The binder, an antibody Fv, covered a largely helical surface of a DUF3783 domain-containing protein from Lachnospiraceae. The site included an exposed strand edge, an adjoining hydrophobic patch and a long helical stretch rich in charged side chains.

Target sequence: MEKKILYIHRKDVDKVNKVRGVAIIRKIRLLSAPEEEILSLPEDAELLKFIGFSPKEVGEFLTDLKKLGIRVDLKCMETEHNRDWSLLQLYKELEEEHQYMTARRQEQQNEENPS

Starting design: VH: QVQLVQSGAEVKKPGSSVKVSCKASGGTFSNDIISWVRQAPGQGLEWMGWIIPIRGSTNYAQKFQGRVIITADESSNTAYMELNSLKSEDTAVYYCAKRKKFGLSAESGPGQLIFDIWGQGTMVTVSS VL: DIVLTQTPLSLPVSLGDQASISCRSSQSYENEFFPNYVHWYLQKPGQSPKLLIYKNDFRESGVPDRFSGSGSGTDFTLKISRVEAEDLGVYFCSQGGEDNTLTFGAGTKLELK

In silico complex, binder last:
Amino acid sequence: MEKKILYIHRKDVDKVNKVRGVAIIRKIRLLSAPEEEILSLPEDAELLKFIGFSPKEVGEFLTDLKKLGIRVDLKCMETEHNRDWSLLQLYKELEEEHQYMTARRQEQQNEENPS
Amino acid sequence: QVQLVQSGAEVKKPGSSVKVSCKASGGTFSNDIISWVRQAPGQGLEWMGWIIPIRGSTNYAQKFQGRVIITADESSNTAYMELNSLKSEDTAVYYCAKRKKFGLSAESGPGQLIFDIWGQGTMVTVSS
Amino acid sequence: DIVLTQTPLSLPVSLGDQASISCRSSQSYENEFFPNYVHWYLQKPGQSPKLLIYKNDFRESGVPDRFSGSGSGTDFTLKISRVEAEDLGVYFCSQGGEDNTLTFGAGTKLELK
Repeated sequence: MEKKILYIHRKDVDKVNKVRGVAIIRKIRLLSAPEEEILSLPEDAELLKFIGFSPKEVGEFLTDLKKLGIRVDLKCMETEHNRDWSLLQLYKELEEEHQYMTARRQEQQNEENPS
Repeated sequence: QVQLVQSGAEVKKPGSSVKVSCKASGGTFSNDIISWVRQAPGQGLEWMGWIIPIRGSTNYAQKFQGRVIITADESSNTAYMELNSLKSEDTAVYYCAKRKKFGLSAESGPGQLIFDIWGQGTMVTVSS
Repeated sequence: DIVLTQTPLSLPVSLGDQASISCRSSQSYENEFFPNYVHWYLQKPGQSPKLLIYKNDFRESGVPDRFSGSGSGTDFTLKISRVEAEDLGVYFCSQGGEDNTLTFGAGTKLELK
């Protein structure tokens, strides 16, 4: 199955070039999104979507990014559930889940270890 | 708050079919995964399959492949599970369940199937 | 084909005891970015299953903090710090596979001595 990524960063061109560079070296196809969809995102939006990857292959790619000092908080694999989501819907779901789980983790830690 | 309400208990003869319904009230499940899980008397939980109602796509457990048909009617907010060629071993309570919203991202790992809302169950008895 | 092995299958307790339930997964692959996750359900007599813990250690809304989940790799644990009467029932762990299939453990019955 052909491996593809969609990587969006609205502001950091250097980071975009580095992420795309890793994809090119690994012969991963680069997808783009329509400009109007990208412009519907927040100004600081960043996300990474993997298509046709196994979890092992995602891990290898993310390890390459980590070696370059690159971290992407909002990331997903394409599933049958999310494959037809608009870019804005995808971003909102990823951001909401990330914020919820981060806050839930801290709230639960405070309950278990009050100071 | 979404609730799942299932059709009533059924008594069936071997060789027949049963179709159990699962209706969402207080919301919709068009963007969700609906799963069917059964439990024979005194036994554990057994996954049968799921459907994505908006897409109509399904995934069936291998044990039930060829005997189970899971469908959804988006306009009526109802999912259905049909089990054919019934045997006495199919006597069980049949549950529908809706997947929890937060479990879809890559951070959740592959195949995160977390079910936070369950129907009340439908007893299906297969006897001569 | 994931197999989830729960131990013990029956756990007799007195009210106020600590209880610990194990779930071991046959799924061996994970990485830093995709850890193995299990989820825990409680089924009280005559009731539908209810979600307790998801993604190893997140409590579902309304679940008391006496319930905690832990584990990584292939070994996962559900603990109850002080068992109450409403905690009695059958506990199931679950896991989804890469092929989007769902597996349940056989269950652990928490019951009074």

All structures and effects on binding were computed, not measured. Numbering is sequential along each chain. Binder residues are labelled heavy or light, and unlabelled residues belong to the target. Each design was built on and compared with the incumbent, the best design so far.

## Design 1: heavy I52L/L104P, light N100G

Heavy Ile52 originally lay against Glu80 and heavy Leu104 against His81 and Trp85, while light Asn100 had no stable contact. The three substitutions were expected to leave affinity about the same and were not kept. Heavy Leu52 still met Glu80, and heavy Pro104 touched Cys76, Trp85, Leu90, Glu93 and Leu94. Loss of the salt bridge from heavy Lys101 to Glu96 may have offset this added packing.

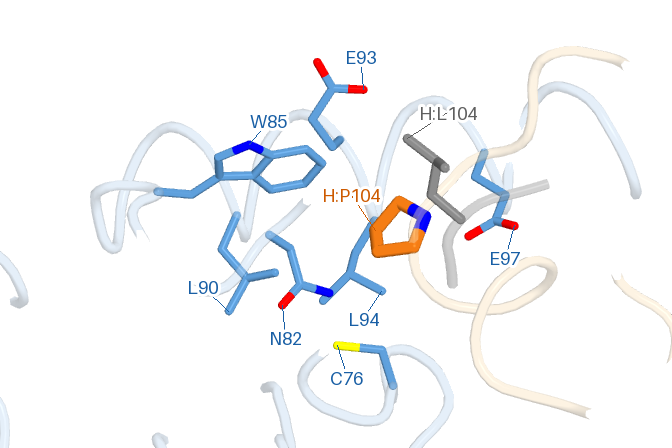
Heavy L104P near Cys76, Trp85 and Leu90, with the old side chain gray, the new one orange and target residues blue. Throughout, dashed lines are the polar contacts of just the one model drawn; a bond that most other predictions lack is treated as absent in the text.

## Design 2: heavy G103Y

Heavy Gly103, in CDR-H3, only grazed Glu97. Tyrosine here was expected to reduce affinity, so the starting design stayed. The ring gained almost no contact, and heavy Lys101 lost its bridge to Glu96, suggesting that this version of the loop accommodated the bulk poorly.

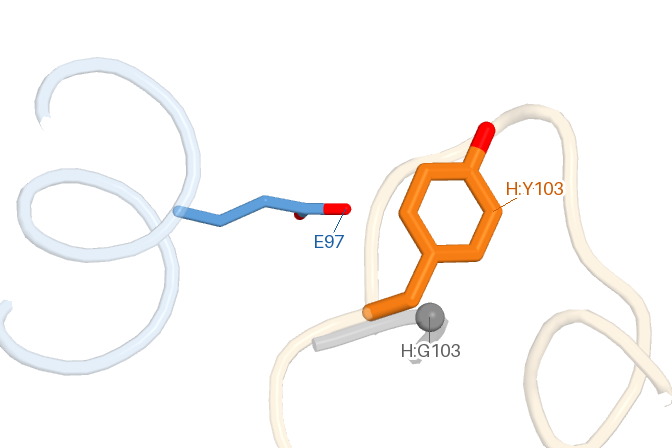
Heavy G103Y beside Glu97.

## Design 3: heavy A106V

Heavy Ala106 formed a backbone-to-backbone hydrogen bond with Lys75 on the target strand. Expected to enhance affinity, the valine design became the incumbent. Heavy Val106 kept that bond and nestled against Phe50, Val58, Lys75 and Cys76, while heavy Leu104 also gained packing. The branched side chain probably filled hydrophobic space that alanine left open.

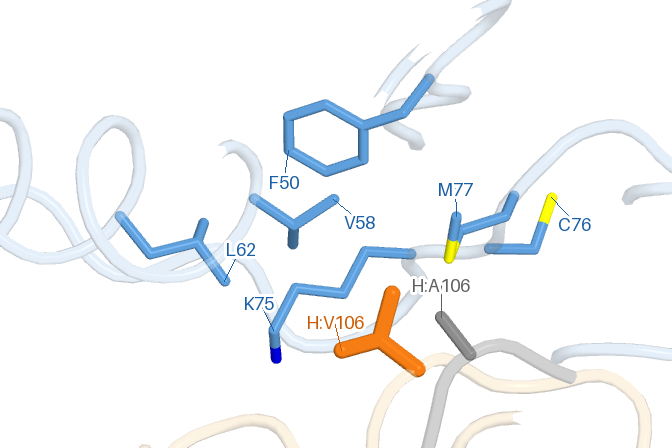
Heavy A106V among Phe50, Val58, Lys75 and Cys76.

## Design 4: light N31V

In CDR-L1, light Asn31 hydrogen-bonded to the backbone of Pro55. The substitution was expected to reduce affinity sharply and was discarded. Valine rested against Lys56, but its side chain cannot form hydrogen bonds, and the packing apparently did not compensate.

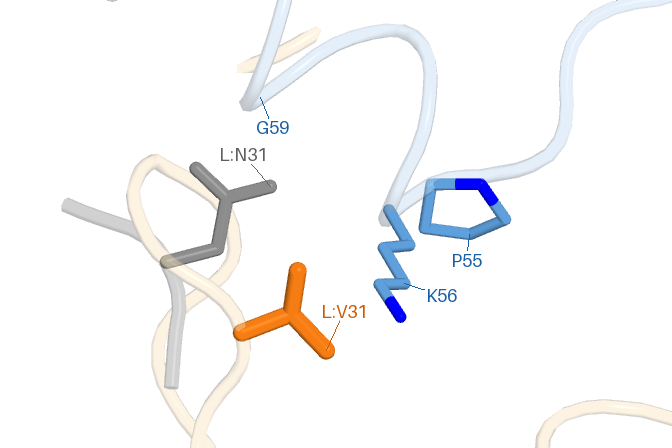
Light N31V near Pro55, Lys56 and Gly59.

## Design 5: heavy V106A, light R59Q

Heavy Val106 occupied the hydrophobic patch, while light Arg59 formed salt bridges with Glu111 and Glu112 and backbone hydrogen bonds to Arg104 and Gln108. A large reduction in affinity was expected, and the incumbent stood. Alanine gave up Phe50 and Val58, and glutamine merely brushed Arg104. Undoing design 3 likely explained part of the decline, and losing the charge pairs the rest.

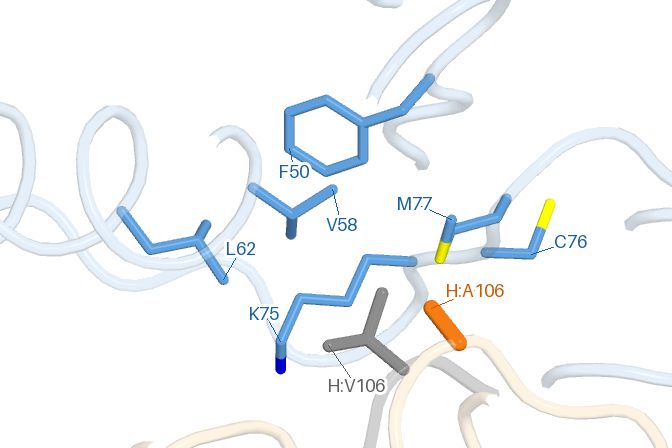
Heavy V106A among Phe50, Val58, Lys75 and Cys76.

## Design 6: heavy R99P

Heavy Arg99 made only marginal contact with His81 in the incumbent. With proline, expected affinity was essentially unchanged, and the substitution was not adopted. Proline had no persistent target contact, suggesting that this position contributed little directly.

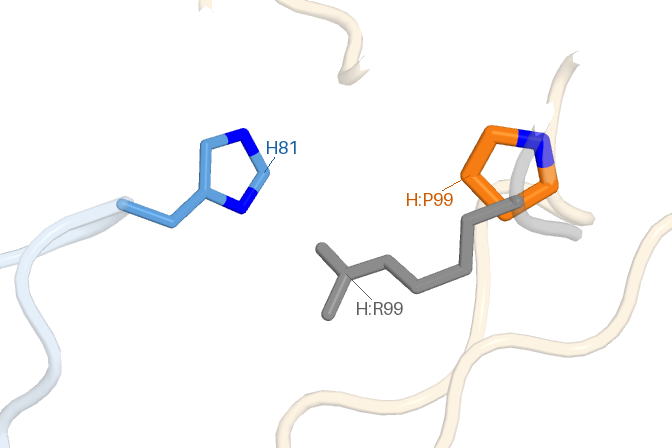
Heavy R99P near His81.

## Design 7: heavy N31A, light F34P/K55R

Heavy Asn31 bonded to His81 through its backbone, light Phe34 covered Pro55, Val58 and Met77, and light Lys55 leaned on Met101. Together the substitutions were expected to reduce affinity, and none was retained. Heavy Ala31 preserved the backbone bond, but light Pro34 and light Arg55 scarcely reached the target. CDR-L1 also lost its hydrogen bond to Pro55 and salt bridge with Lys66. Replacing the aromatic ring with proline was a plausible cause, though it was not tested alone.

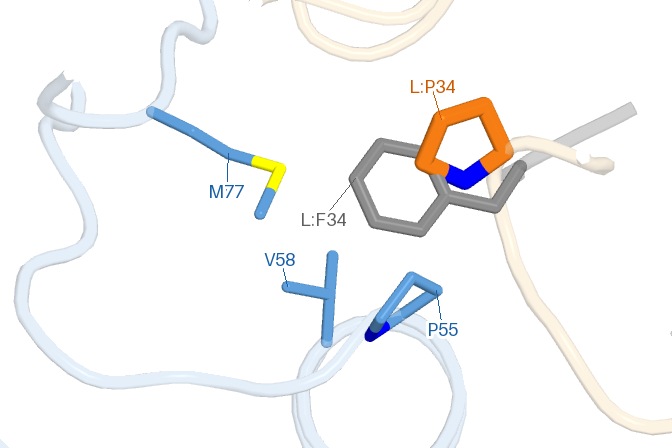
Light F34P beside Pro55, Val58 and Met77.

## Design 8: light E98F

Light Glu98, in CDR-L3, sat against Pro55. Phenylalanine was expected to reduce affinity greatly and was rejected. The ring still touched Pro55, so local contacts did not explain the result, although hydrogen bonds to Glu80 and Gln108 disappeared elsewhere.

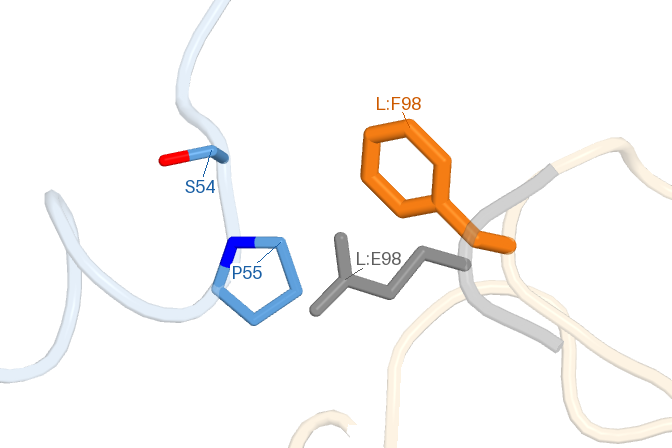
Light E98F beside Ser54 and Pro55.

## Design 9: heavy K101R

Heavy Lys101 formed a salt bridge with Glu96. The change to arginine was expected to enhance affinity and was carried forward. Heavy Arg101 paired with both Glu93 and Glu96, probably because its broad guanidinium group could span carboxylates one helical turn apart.

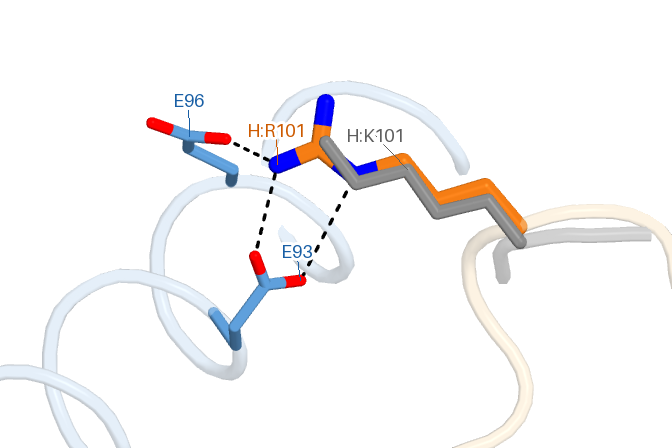
Heavy K101R with Glu93 and Glu96.

## Design 10: heavy I52L/F102Y/G103Y

Heavy Ile52 touched Glu80 and His81, heavy Phe102 lay over Glu96, Glu97 and Tyr100, and the heavy Gly103 backbone bonded to Glu97. This combination was expected to enhance affinity and became the incumbent.

Heavy Leu52 kept the same partners. Heavy Tyr102 moved onto Thr79, His81, Asn82 and Trp85, hydrogen-bonding to Thr79 and Asn82, while heavy Tyr103 covered Glu97 and Met101. Heavy Arg101 lost both salt bridges, and heavy Arg55 gained one with Glu80. The rearrangement may have made room for heavy Tyr103, unlike in design 2, but no single substitution could be credited.

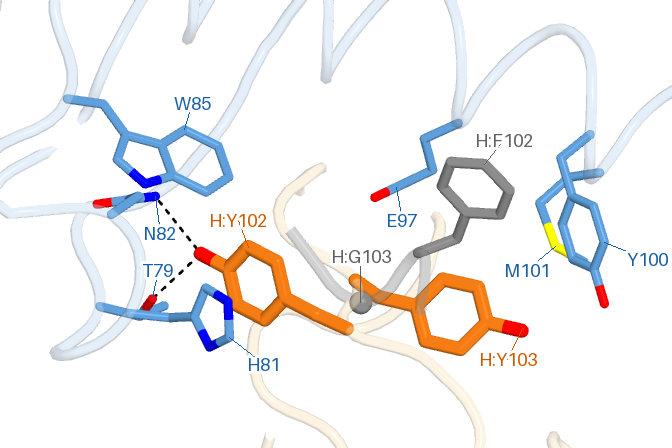
Heavy F102Y/G103Y with Thr79, Asn82, Trp85, Glu97 and Met101.

## Design 11: light E32K/D57E

Light Glu32 and light Asp57 formed salt bridges with Lys66 and Arg105, respectively. No appreciable change in affinity was expected, and the incumbent remained. Both bridges vanished, leaving light Lys32 near the similarly charged Lys66, although light Glu57 retained a backbone bond to Gln108. These pairs may have been worth little, as is common for solvent-exposed charges.

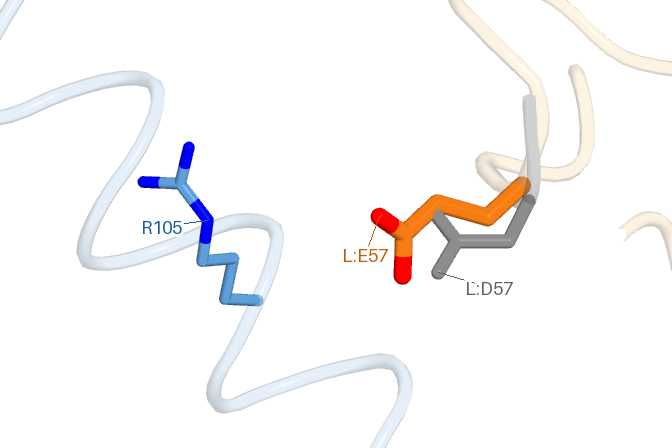
Light D57E near Arg105.

## Design 12: heavy Y102F, light Y54K

Heavy Tyr102 hydrogen-bonded to Thr79 and Asn82, and the framework residue light Tyr54 to Arg104. Replacing both was expected to reduce affinity, so neither change was kept. Heavy Phe102 contacted only Trp85, light Lys54 bonded to Tyr100 instead, and heavy Tyr103 left Met101. The lost contacts, or a new positive charge near Arg104, could have been responsible.

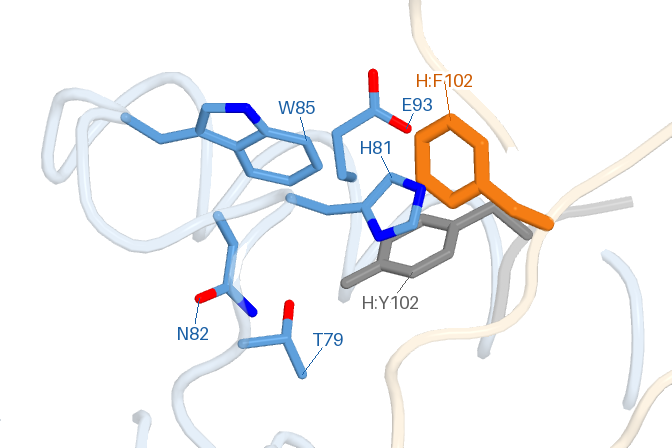
Heavy Y102F near Thr79, Asn82 and Trp85.

## Design 13: heavy R99P/Y102F

Heavy Arg99 skimmed His81, while heavy Tyr102 engaged Thr79, His81, Asn82 and Trp85. Affinity was expected to hold roughly steady, and the incumbent was retained. Proline made no lasting contact, and phenylalanine lay against His81 and Trp85 without the hydrogen bonds. The hydroxyl thus seemed dispensable, making light Y54K the likelier source of the decline in design 12.

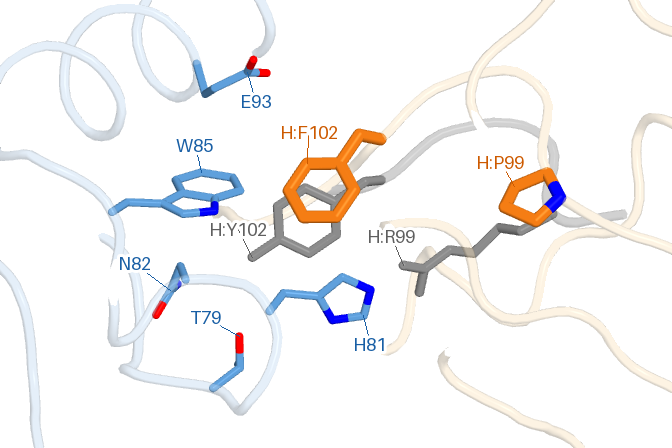
Heavy R99P/Y102F near Thr79, His81, Asn82 and Trp85.

## Design 14: heavy L52F, light Y29R

Heavy Leu52 contacted Glu80 and His81, and light Tyr29 rested on Pro55 and Lys56. The pair of substitutions was expected to have little effect on affinity and was set aside. Heavy Phe52 kept the same neighbours, whereas light Arg29 found no stable partner. Both positions appeared tolerant, although opposing effects could have cancelled.

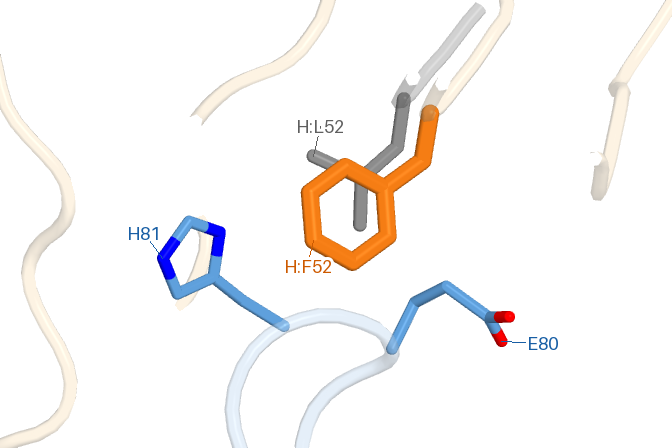
Heavy L52F beside Glu80 and His81.

## Design 15: heavy L104F

Heavy Leu104 fitted against Cys76, Glu93 and Leu94, with backbone hydrogen bonds to Met77 and Glu97. Similar affinity was expected with phenylalanine, so leucine stayed. The ring preserved those interactions and also reached Trp85 and Leu90. Leucine may already have filled the site adequately.

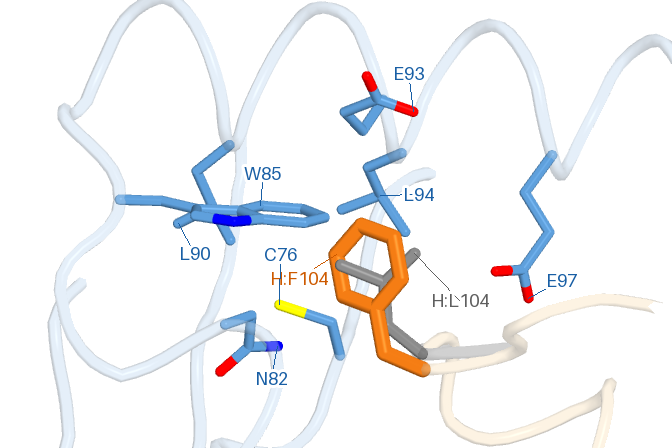
Heavy L104F among Cys76, Trp85, Leu90 and Leu94.

## Design 16: heavy R99P/S108Y

Heavy Arg99 hardly touched His81, and heavy Ser108 hydrogen-bonded to Glu97. These substitutions were expected to enhance affinity, and both were adopted. Heavy Pro99 had no regular contact, but heavy Tyr108 spread across Glu97, His98 and Met101. Heavy Ser105 and heavy Glu107 gained hydrogen bonds to His98, and heavy Arg101 recovered its bridge to Glu96. Since proline alone had been neutral in design 6, the tyrosine's broader packing was the likelier cause, though it was not isolated.

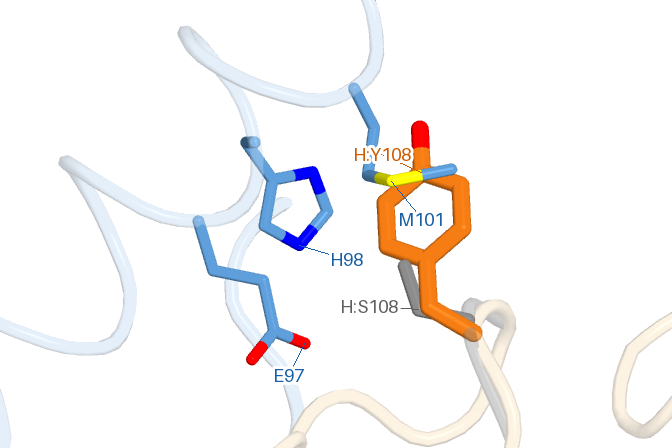
Heavy S108Y with Glu97, His98 and Met101.

## The final design

Design 16 was the best overall and was expected to enhance affinity greatly over the start. It carried heavy I52L/R99P/K101R/F102Y/G103Y/A106V/S108Y and an unchanged light chain.

Final sequence: VH: QVQLVQSGAEVKKPGSSVKVSCKASGGTFSNDIISWVRQAPGQGLEWMGWILPIRGSTNYAQKFQGRVIITADESSNTAYMELNSLKSEDTAVYYCAKPKRYYLSVEYGPGQLIFDIWGQGTMVTVSS VL: DIVLTQTPLSLPVSLGDQASISCRSSQSYENEFFPNYVHWYLQKPGQSPKLLIYKNDFRESGVPDRFSGSGSGTDFTLKISRVEAEDLGVYFCSQGGEDNTLTFGAGTKLELK

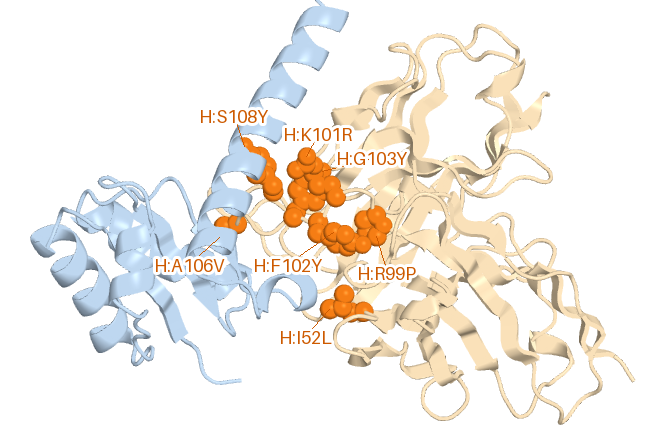
The final complex, with the target pale blue, the binder pale orange and side chains that differ from the start as orange spheres.

## What the predictions favored

The predictions favored a CDR-H3 that paired its backbone with Lys75 and Met77 and filled the surrounding surface. Valine suited heavy 106, beside Phe50 and Val58, and arginine suited heavy 101, near Glu93 and Glu96. Tyrosines at heavy 103 and 108 covered Glu97 and Met101, but were favored only in combinations, and the former was unfavorable alone. An aromatic ring at heavy 102 and hydrophobic side chains at heavy 52 and 104 appeared sufficient, with no evident reward for more bulk.

On the light chain, the predictions favored keeping the hydrogen-bonding light Asn31 and the acidic light Glu98, where hydrophobic replacements were strongly disfavored. Combined substitutions also argued, less directly, against removing the rings of light Phe34 and light Tyr54 or the charge of light Arg59 beside Glu111 and Glu112. The salt bridges to Lys66 and Arg105 appeared to matter less.